# Antibody Fv variants against ycf53

The target is the uncharacterized protein ycf53 from Cyanidium caldarium.

Target sequence: MNRIRFISLILNLDSCDSNIQEYSRLAYVHDLNKLMDENFVSLLLIILKLAKNSKRLQPTYHNVYLFNLLKSYALSEIDGYVLGHFSRGFVNTLMHYKNAQYETLESLLSANNFFEANKFTQQILLELAGEQSKQRNWMYFTDVHSINHQSVSDLNHLWELYSQGNFGFSIQKRIWISVNKNWKKFWKKIGWINSNSKWLKYPGEFMWAVNAPPGHLPLFNQLRGVYVLEFIFDYYL

Starting Fv, with heavy (HC) and light (LC) chains each numbered sequentially: VH: QVQLVQSGAEVKKPGASVKVSCETSGYGFTQYGISWVRQAPGHGLEWMGWISAWFGVTNYAQKLQGRVTMTTDTSTSTAYMELRSLRSDDTAVYYCARDLLATENDFDYWGQGTLVTVSS VL: DIQMTQSPSSVSASVGDRVTITCRASQGISSYLAWFQHKPGKAPKLLIYSASSLQSGVPSRFSGSGSGTDFTLTISSLQPEDFATYYCQQYNQYPLTFGQGTRLEIK

Folding the sequences together gives this model.
Amino acid sequence: MNRIRFISLILNLDSCDSNIQEYSRLAYVHDLNKLMDENFVSLLLIILKLAKNSKRLQPTYHNVYLFNLLKSYALSEIDGYVLGHFSRGFVNTLMHYKNAQYETLESLLSANNFFEANKFTQQILLELAGEQSKQRNWMYFTDVHSINHQSVSDLNHLWELYSQGNFGFSIQKRIWISVNKNWKKFWKKIGWINSNSKWLKYPGEFMWAVNAPPGHLPLFNQLRGVYVLEFIFDYYL
Amino acid sequence: QVQLVQSGAEVKKPGASVKVSCETSGYGFTQYGISWVRQAPGHGLEWMGWISAWFGVTNYAQKLQGRVTMTTDTSTSTAYMELRSLRSDDTAVYYCARDLLATENDFDYWGQGTLVTVSS
Amino acid sequence: DIQMTQSPSSVSASVGDRVTITCRASQGISSYLAWFQHKPGKAPKLLIYSASSLQSGVPSRFSGSGSGTDFTLTISSLQPEDFATYYCQQYNQYPLTFGQGTRLEIK
Repeated sequence: MNRIRFISLILNLDSCDSNIQEYSRLAYVHDLNKLMDENFVSLLLIILKLAKNSKRLQPTYHNVYLFNLLKSYALSEIDGYVLGHFSRGFVNTLMHYKNAQYETLESLLSANNFFEANKFTQQILLELAGEQSKQRNWMYFTDVHSINHQSVSDLNHLWELYSQGNFGFSIQKRIWISVNKNWKKFWKKIGWINSNSKWLKYPGEFMWAVNAPPGHLPLFNQLRGVYVLEFIFDYYL
Repeated sequence: QVQLVQSGAEVKKPGASVKVSCETSGYGFTQYGISWVRQAPGHGLEWMGWISAWFGVTNYAQKLQGRVTMTTDTSTSTAYMELRSLRSDDTAVYYCARDLLATENDFDYWGQGTLVTVSS
Repeated sequence: DIQMTQSPSSVSASVGDRVTITCRASQGISSYLAWFQHKPGKAPKLLIYSASSLQSGVPSRFSGSGSGTDFTLTISSLQPEDFATYYCQQYNQYPLTFGQGTRLEIK
């Protein structure tokens, strides 16, 4: 793999999506560390800026991961100038999300701060559910009906992208369907209950890292019944 | 105003059972859990387990597994704790406490306590 | 199970004194620790959560600190109503466990 391959993956010019994710995670980390110098980092950032301006660039697991990695290598004034064009966040900039809170959520996710991202996700959903939910600081099960479809979709997209497809309500839904909507099997598979069918203690027994079980995050109403989560799965995803 | 009101003191023989009630008011009962905590004379506090009010899902302390049953009645906003096969070392004040479940703090409101005395 | 060990077991102090109570966990619990005040004949009362966050309605003379395994409750200027038994409690994992208590008495 070489520098041309990285440019192709950033620009999403490869039409073969399913196999690239597994290969790219392991190979990118290894190859990127060998290939990185200040000139190549600057080149990749300039290409990203130009691709953004063309309006054809869509966020992918690959270019989100690479952008985060490039930020850690960026050392020059040119890098700083180009990164300034993504000050709202990479995904927010490309997708033009309307809710300003998604900039904060993206910042937390890009820093791998899944604990605070989870807490902030709960805040966003409470505010979307209406003033009563916001003032109570919890969502009564009927409040979920007030949440906007696009807002849930955008929130889920951020979780998917910054977890490399490991987290998000959509991942949880997929797992839930795979166990024939059996809630106990679902909770065990996503790691909310242990092998003895006992609930994990929030926050200390949950895993706040990308190596957690698929579907482990976000946590939302997980101990207050199934209605809210089932409604999200059935009607918003 | 949040309140948890427990049933009155009980005197039991070894081998009997006791069922303590915890009637709640001033909040959405089904949105929280109830934890049960006891204190034997001359001892500290001991967590017994919790129940999710809407679901009825429970998590019991290992040493009490098989002897304790926690239940709720959502129509009366009441939680119950039943302890079976009583022993003299089960003599304690039993408390219910509101369990916030998905937060960083626990047990913000407590019942007044129920003294259970187990004597022969 | 996580063992919680409090020190001292009891302390005699006067009104106005600064009092410090320590709590040690048998393994790391991050900052998932609460402090409770318990007076005879009354229910326990939550004072501090997340090791250092003051519960609503609790006087500012109470403060908590620490992370990992070592935690401290401090009462900066002791008041007559503060004579009680104090418990730390970890909520990092089940089973939830309390310290054995520290009894604060009038000198």

All structures here are computed models, and every binding outcome is a prediction drawn from them, not a measurement.

## CDR-H2

Trial 1. What do HC Phe55His and HC Val57Ser do together?

Result: Predicted affinity is about the same, and the starting Fv remains the parent sequence, the best design so far. HC Phe55 lies against target Trp187, Gly225 and Val226, whereas histidine contacts and hydrogen-bonds to target Trp199. Serine gives up most of valine's contact with that same tryptophan, so gains and losses may cancel.

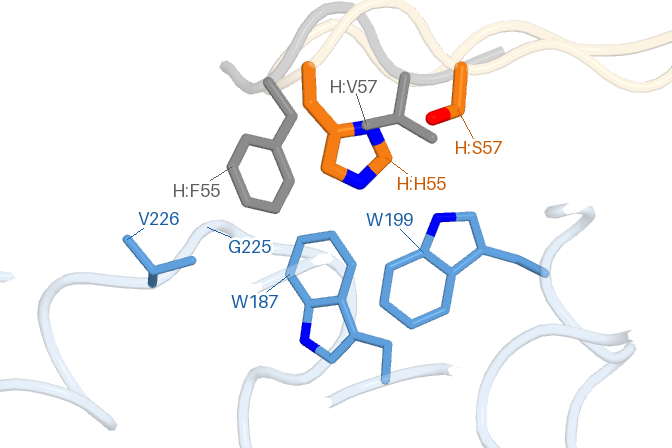
HC Phe55His and HC Val57Ser, with old side chains in gray, new ones in orange, and target Trp187, Trp199, Gly225 and Val226 in blue. Here and below, any dashes link polar atoms that lie close in one sampled model; the discussion ignores those that don't recur across predictions.

## CDR-H3 and CDR-L1

Trial 2. How does HC Asp106Trp with LC Tyr32Met fare?

Result: The variant ranks far lower and is dropped. In the parent sequence, HC Asp106 forms a salt bridge with target Lys201, and LC Tyr32 rests on target Pro203 and Gly204. Removing either the charge or the ring could be costly, but the variant's placement is too uncertain to show new contacts.

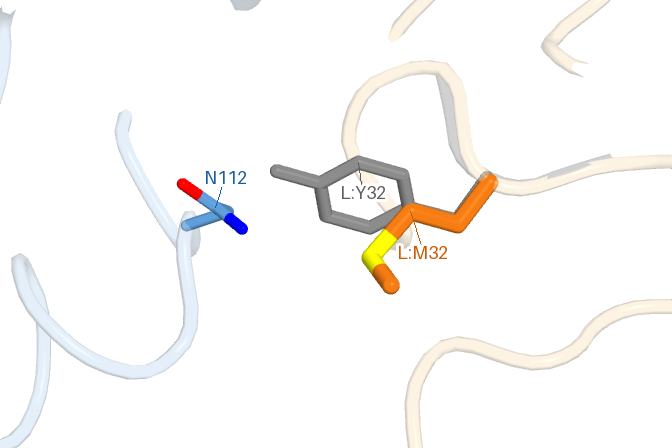
LC Tyr32Met near target Asn112, with the parent structure overlaid on the variant's pose.

Trial 3. What follows from HC Glu104Asp and LC Tyr32Glu?

Result: This is a much poorer predicted binder, and neither edit is kept. Aspartate shortens the side chain that pairs with target Lys119, while glutamate puts a charge where a ring covered target Pro203. Both are plausible causes, though the model settles on no reliable binding geometry.

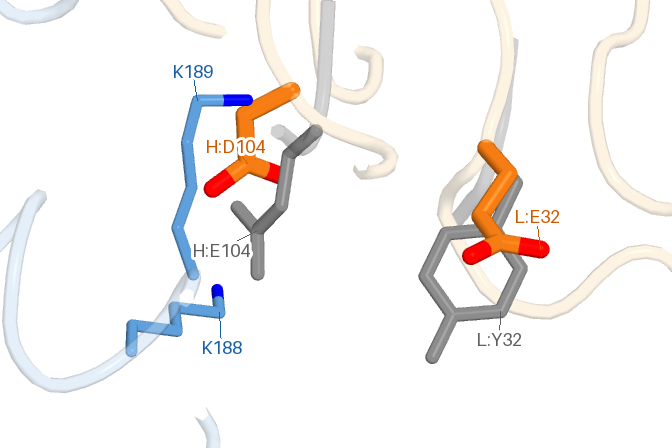
HC Glu104Asp and LC Tyr32Glu with target Lys188 and Lys189, the parent structure overlaid on the variant's pose.

Trial 4. What about HC Leu101Phe with LC Tyr32Trp?

Result: Predicted affinity is far higher, and this variant becomes the parent sequence. HC Phe101 keeps leucine's contact with target Leu223. LC Trp32 stays on target Pro203 and trades target Gly204 for Phe115. Broader aromatic surfaces probably bury more of these nonpolar patches, although the two edits' shares cannot be separated.

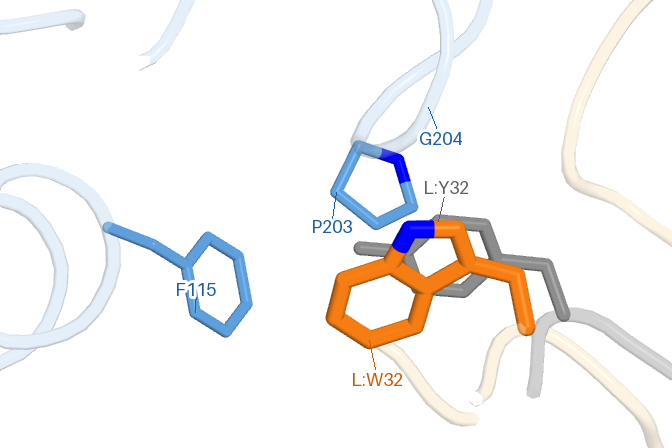
LC Tyr32Trp beside target Phe115, Pro203 and Gly204.

## The heavy-chain loops and CDR-L3

Trial 5. How do HC Trp54Phe and LC Asn92Leu affect the complex?

Result: The pair is predicted to be tolerated, with no clear gain, so the parent sequence stands. The smaller ring at HC 54 still meets target Arg224 and Gly225. LC Asn92 only grazes target Gly204 and Glu205, while leucine presses against the first and shares a backbone hydrogen bond with the second. These closer contacts do not translate into a higher rank.

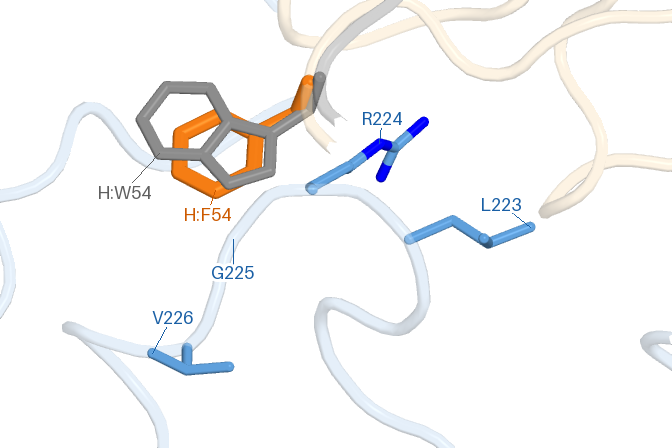
HC Trp54Phe with target Leu223, Arg224, Gly225 and Val226.

Trial 6. What happens with HC Leu100Glu and HC Glu104Trp?

Result: Together they are predicted to destabilize the complex and are set aside. HC Glu100 forms a salt bridge with target Arg224, which leucine hardly reached. HC Trp104, however, merely brushes target Asn137, losing glutamate's bridge to target Lys119 and its contact with target Phe115. The new ion pair apparently cannot make up for those losses.

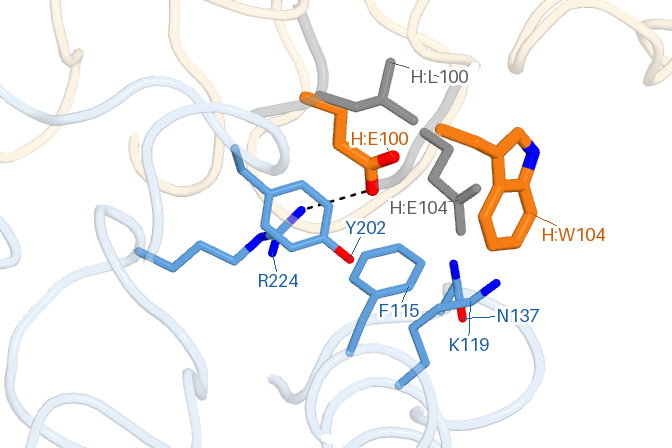
HC Glu104Trp and HC Leu100Glu among target Phe115, Lys119, Asn137, Tyr202 and Arg224.

Trial 7. Where does HC Trp54Phe with HC Glu104Phe rank?

Result: It ranks far lower, leaving the parent sequence unchanged. The modeled complex is too uncertain for its contacts to be read. Because HC Trp54Phe is tolerated in trial 5, albeit with a different partner edit, suspicion falls on HC Phe104, which cannot form a salt bridge with target Lys119.

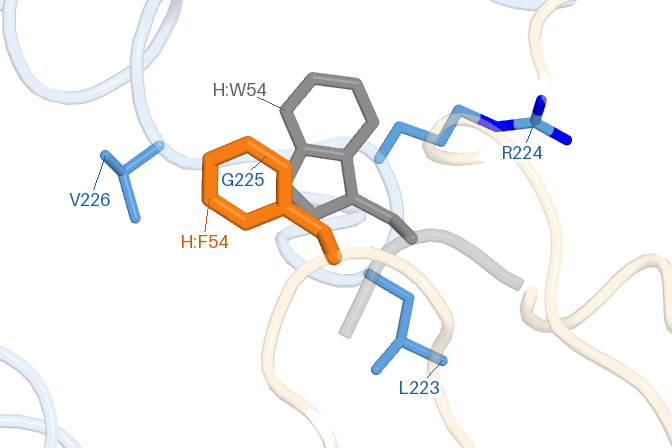
HC Trp54Phe alongside target Leu223, Arg224, Gly225 and Val226.

Trial 8. What is the effect of HC Gly28Thr and HC Trp54Tyr?

Result: The combination is predicted to be advantageous, and both edits enter the parent sequence. In CDR-H1, threonine reaches target Trp138, where glycine made no lasting contact. Tyrosine preserves the packing against target Arg224 and Gly225, and LC Trp32 now also touches target Gly204. The added Trp138 contact may help, but neither edit is tested alone.

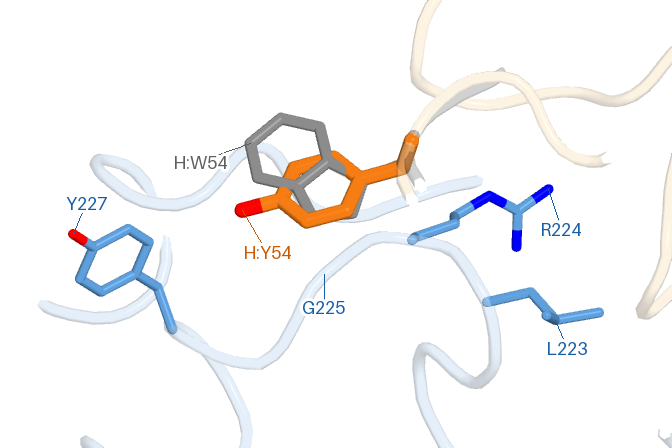
HC Trp54Tyr with target Leu223, Arg224, Gly225 and Tyr227.

Trial 9. How does the design respond to HC Tyr54Trp and LC Leu96Lys?

Result: Predicted affinity is much lower, and the pair is discarded. HC 54 returns to a residue that earlier parents accommodate, which points toward the CDR-L3 edit. LC Leu96 lies against target Lys201, so a lysine there could bring two positive charges together. The model offers no dependable placement to check this against.

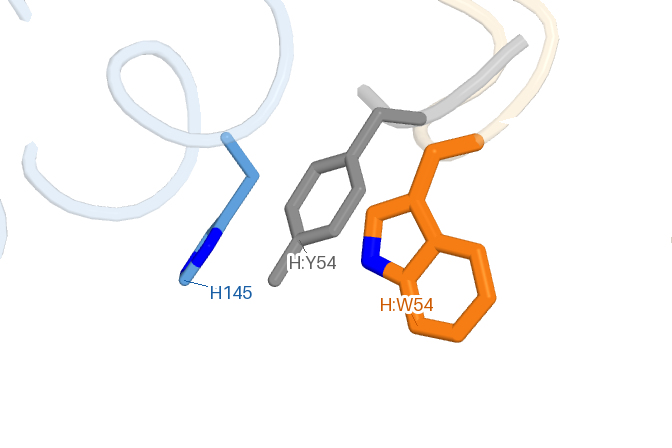
HC Tyr54Trp near target His145, with the parent structure overlaid on the variant's pose.

## CDR-H3 and CDR-H1

Trial 10. What does HC Ala102Ile do on its own?

Result: The variant ranks about level and is not adopted. Alanine only skims target Gln122, Tyr202, Gln222 and Arg224, whereas isoleucine packs against target Tyr202 and Asn221. Shifts elsewhere may offset this gain, including a lost hydrogen bond from HC Tyr32 to target Trp138 and lost contacts from HC Phe55 to target Trp187 and Leu223.

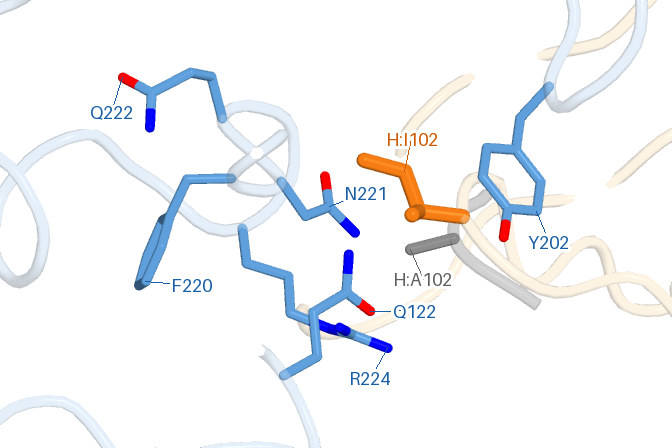
HC Ala102Ile among target Gln122, Tyr202, Phe220, Asn221, Gln222 and Arg224.

Trial 11. How does HC Gln31Thr compare with the parent sequence?

Result: It is a poorer predicted binder, so glutamine stays. Both residues touch target Trp138 and Arg224 and make a backbone hydrogen bond to the latter, so the local contacts do not explain the drop. The cost may be indirect: HC Thr28 loses its packing on target Trp138, HC Tyr32 loses its hydrogen bond there, and HC Glu104 comes near the like-charged target Glu116.

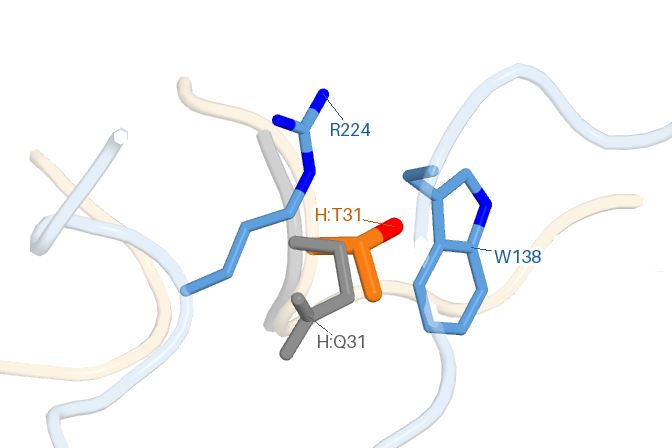
HC Gln31Thr beside target Trp138 and Arg224.

Trial 12. What does HC Ala102Leu do on its own?

Result: The edit is predicted to stabilize the complex and joins the parent sequence. Where alanine made only glancing contacts, leucine nestles against target Tyr202, Phe206, Leu219 and Asn221. Isoleucine is the same size but lacks the Phe206 and Leu219 contacts. Branching farther from the backbone probably lets leucine fit this largely hydrophobic pocket, enough to outweigh the HC Tyr32 hydrogen bond that is again lost.

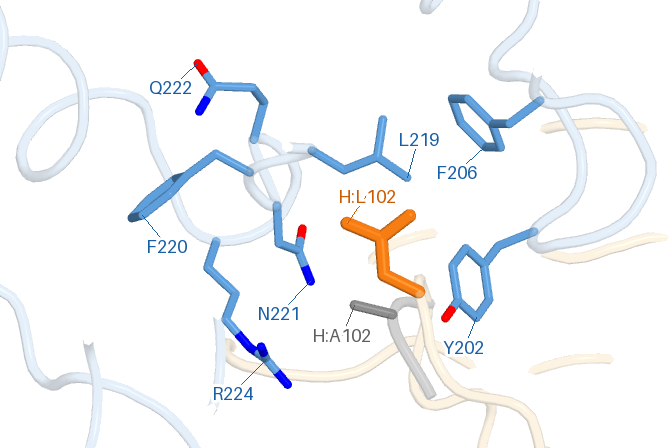
HC Ala102Leu among target Tyr202, Phe206, Leu219, Phe220, Asn221, Gln222 and Arg224.

Trial 13. What comes of HC Thr28Met with HC Glu104Gln?

Result: Predicted affinity is essentially unchanged, and the parent sequence is retained. Methionine keeps the contact with target Trp138 and adds target Tyr140. Glutamine leaves target Phe115 and replaces the salt bridge to target Lys119 with a hydrogen bond. A neutral polar partner for that lysine may therefore suffice, unless methionine is masking a loss.

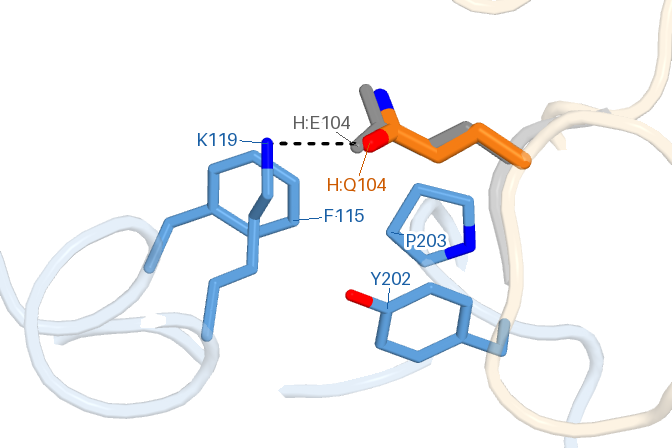
HC Glu104Gln with target Phe115, Lys119, Tyr202 and Pro203.

## CDR-H2 and CDR-L3

Trial 14. How do HC Phe55Ser and LC Tyr94Thr fare?

Result: The pair is predicted to be damaging and is not carried forward. HC Phe55 covers target Leu223 and Gly225, while serine scarcely reaches the leucine. LC Thr94 keeps tyrosine's contacts with target Lys201 and Glu205 and adds a hydrogen bond to the latter. Elsewhere, HC Leu102 slips off target Phe206 and HC Glu104 off target Phe115. The lost packing seems to outweigh the new hydrogen bonding.

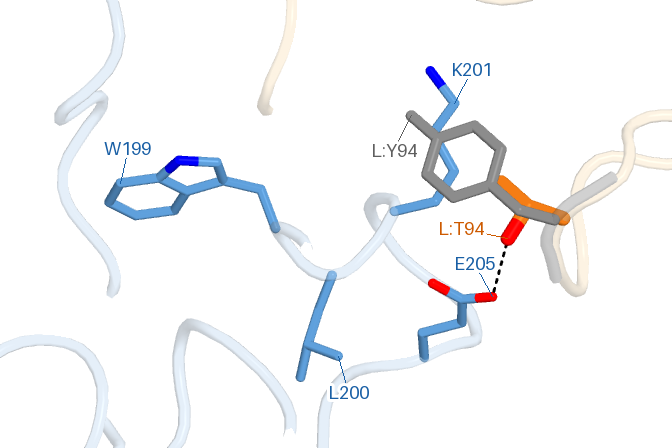
LC Tyr94Thr with target Trp199, Leu200, Lys201 and Glu205.

## The whole interface

The best design overall comes from trial 12 and ranks far higher than the start. It carries HC Gly28Thr, HC Trp54Tyr, HC Leu101Phe, HC Ala102Leu and LC Tyr32Trp.

Final Fv: VH: QVQLVQSGAEVKKPGASVKVSCETSGYTFTQYGISWVRQAPGHGLEWMGWISAYFGVTNYAQKLQGRVTMTTDTSTSTAYMELRSLRSDDTAVYYCARDLFLTENDFDYWGQGTLVTVSS VL: DIQMTQSPSSVSASVGDRVTITCRASQGISSWLAWFQHKPGKAPKLLIYSASSLQSGVPSRFSGSGSGTDFTLTISSLQPEDFATYYCQQYNQYPLTFGQGTRLEIK

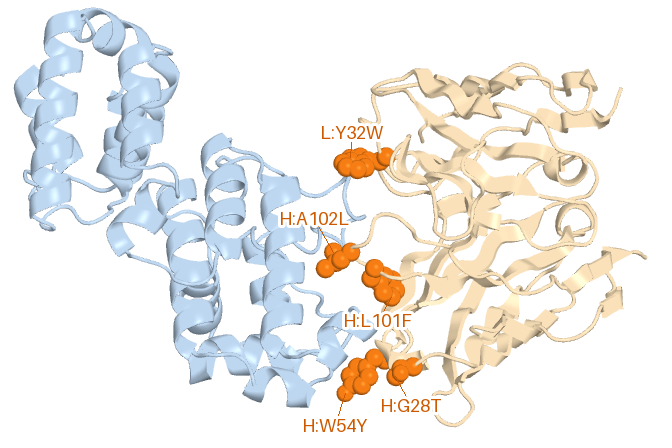
The final complex, with the target in pale blue, the binder in pale orange, and side chains that differ from the start as orange spheres.

The predictions favor well-fitted nonpolar side chains against the target's loops. Leucine at HC 102, the only gain traced to a single edit, suits the pocket lined by target Tyr202, Phe206 and Leu219. Aromatic rings are favored at HC 54, 55 and 101 around target Leu223 and Gly225, as is tryptophan at LC 32 against target Phe115 and Pro203. HC Thr28 and HC Gln31 cover target Trp138.

They also favor partners for two target lysines: glutamate, or perhaps glutamine, at HC 104 for Lys119, and aspartate at HC 106 for Lys201, with the uncharged LC Leu96 alongside.

Threonine at HC 31 is disfavored on its own. On the less direct evidence of paired edits, the predictions also argue against aromatic residues at HC 104 or 106, a positive charge at LC 96, and removing the ring at LC 32 or both rings at HC 55 and LC 94.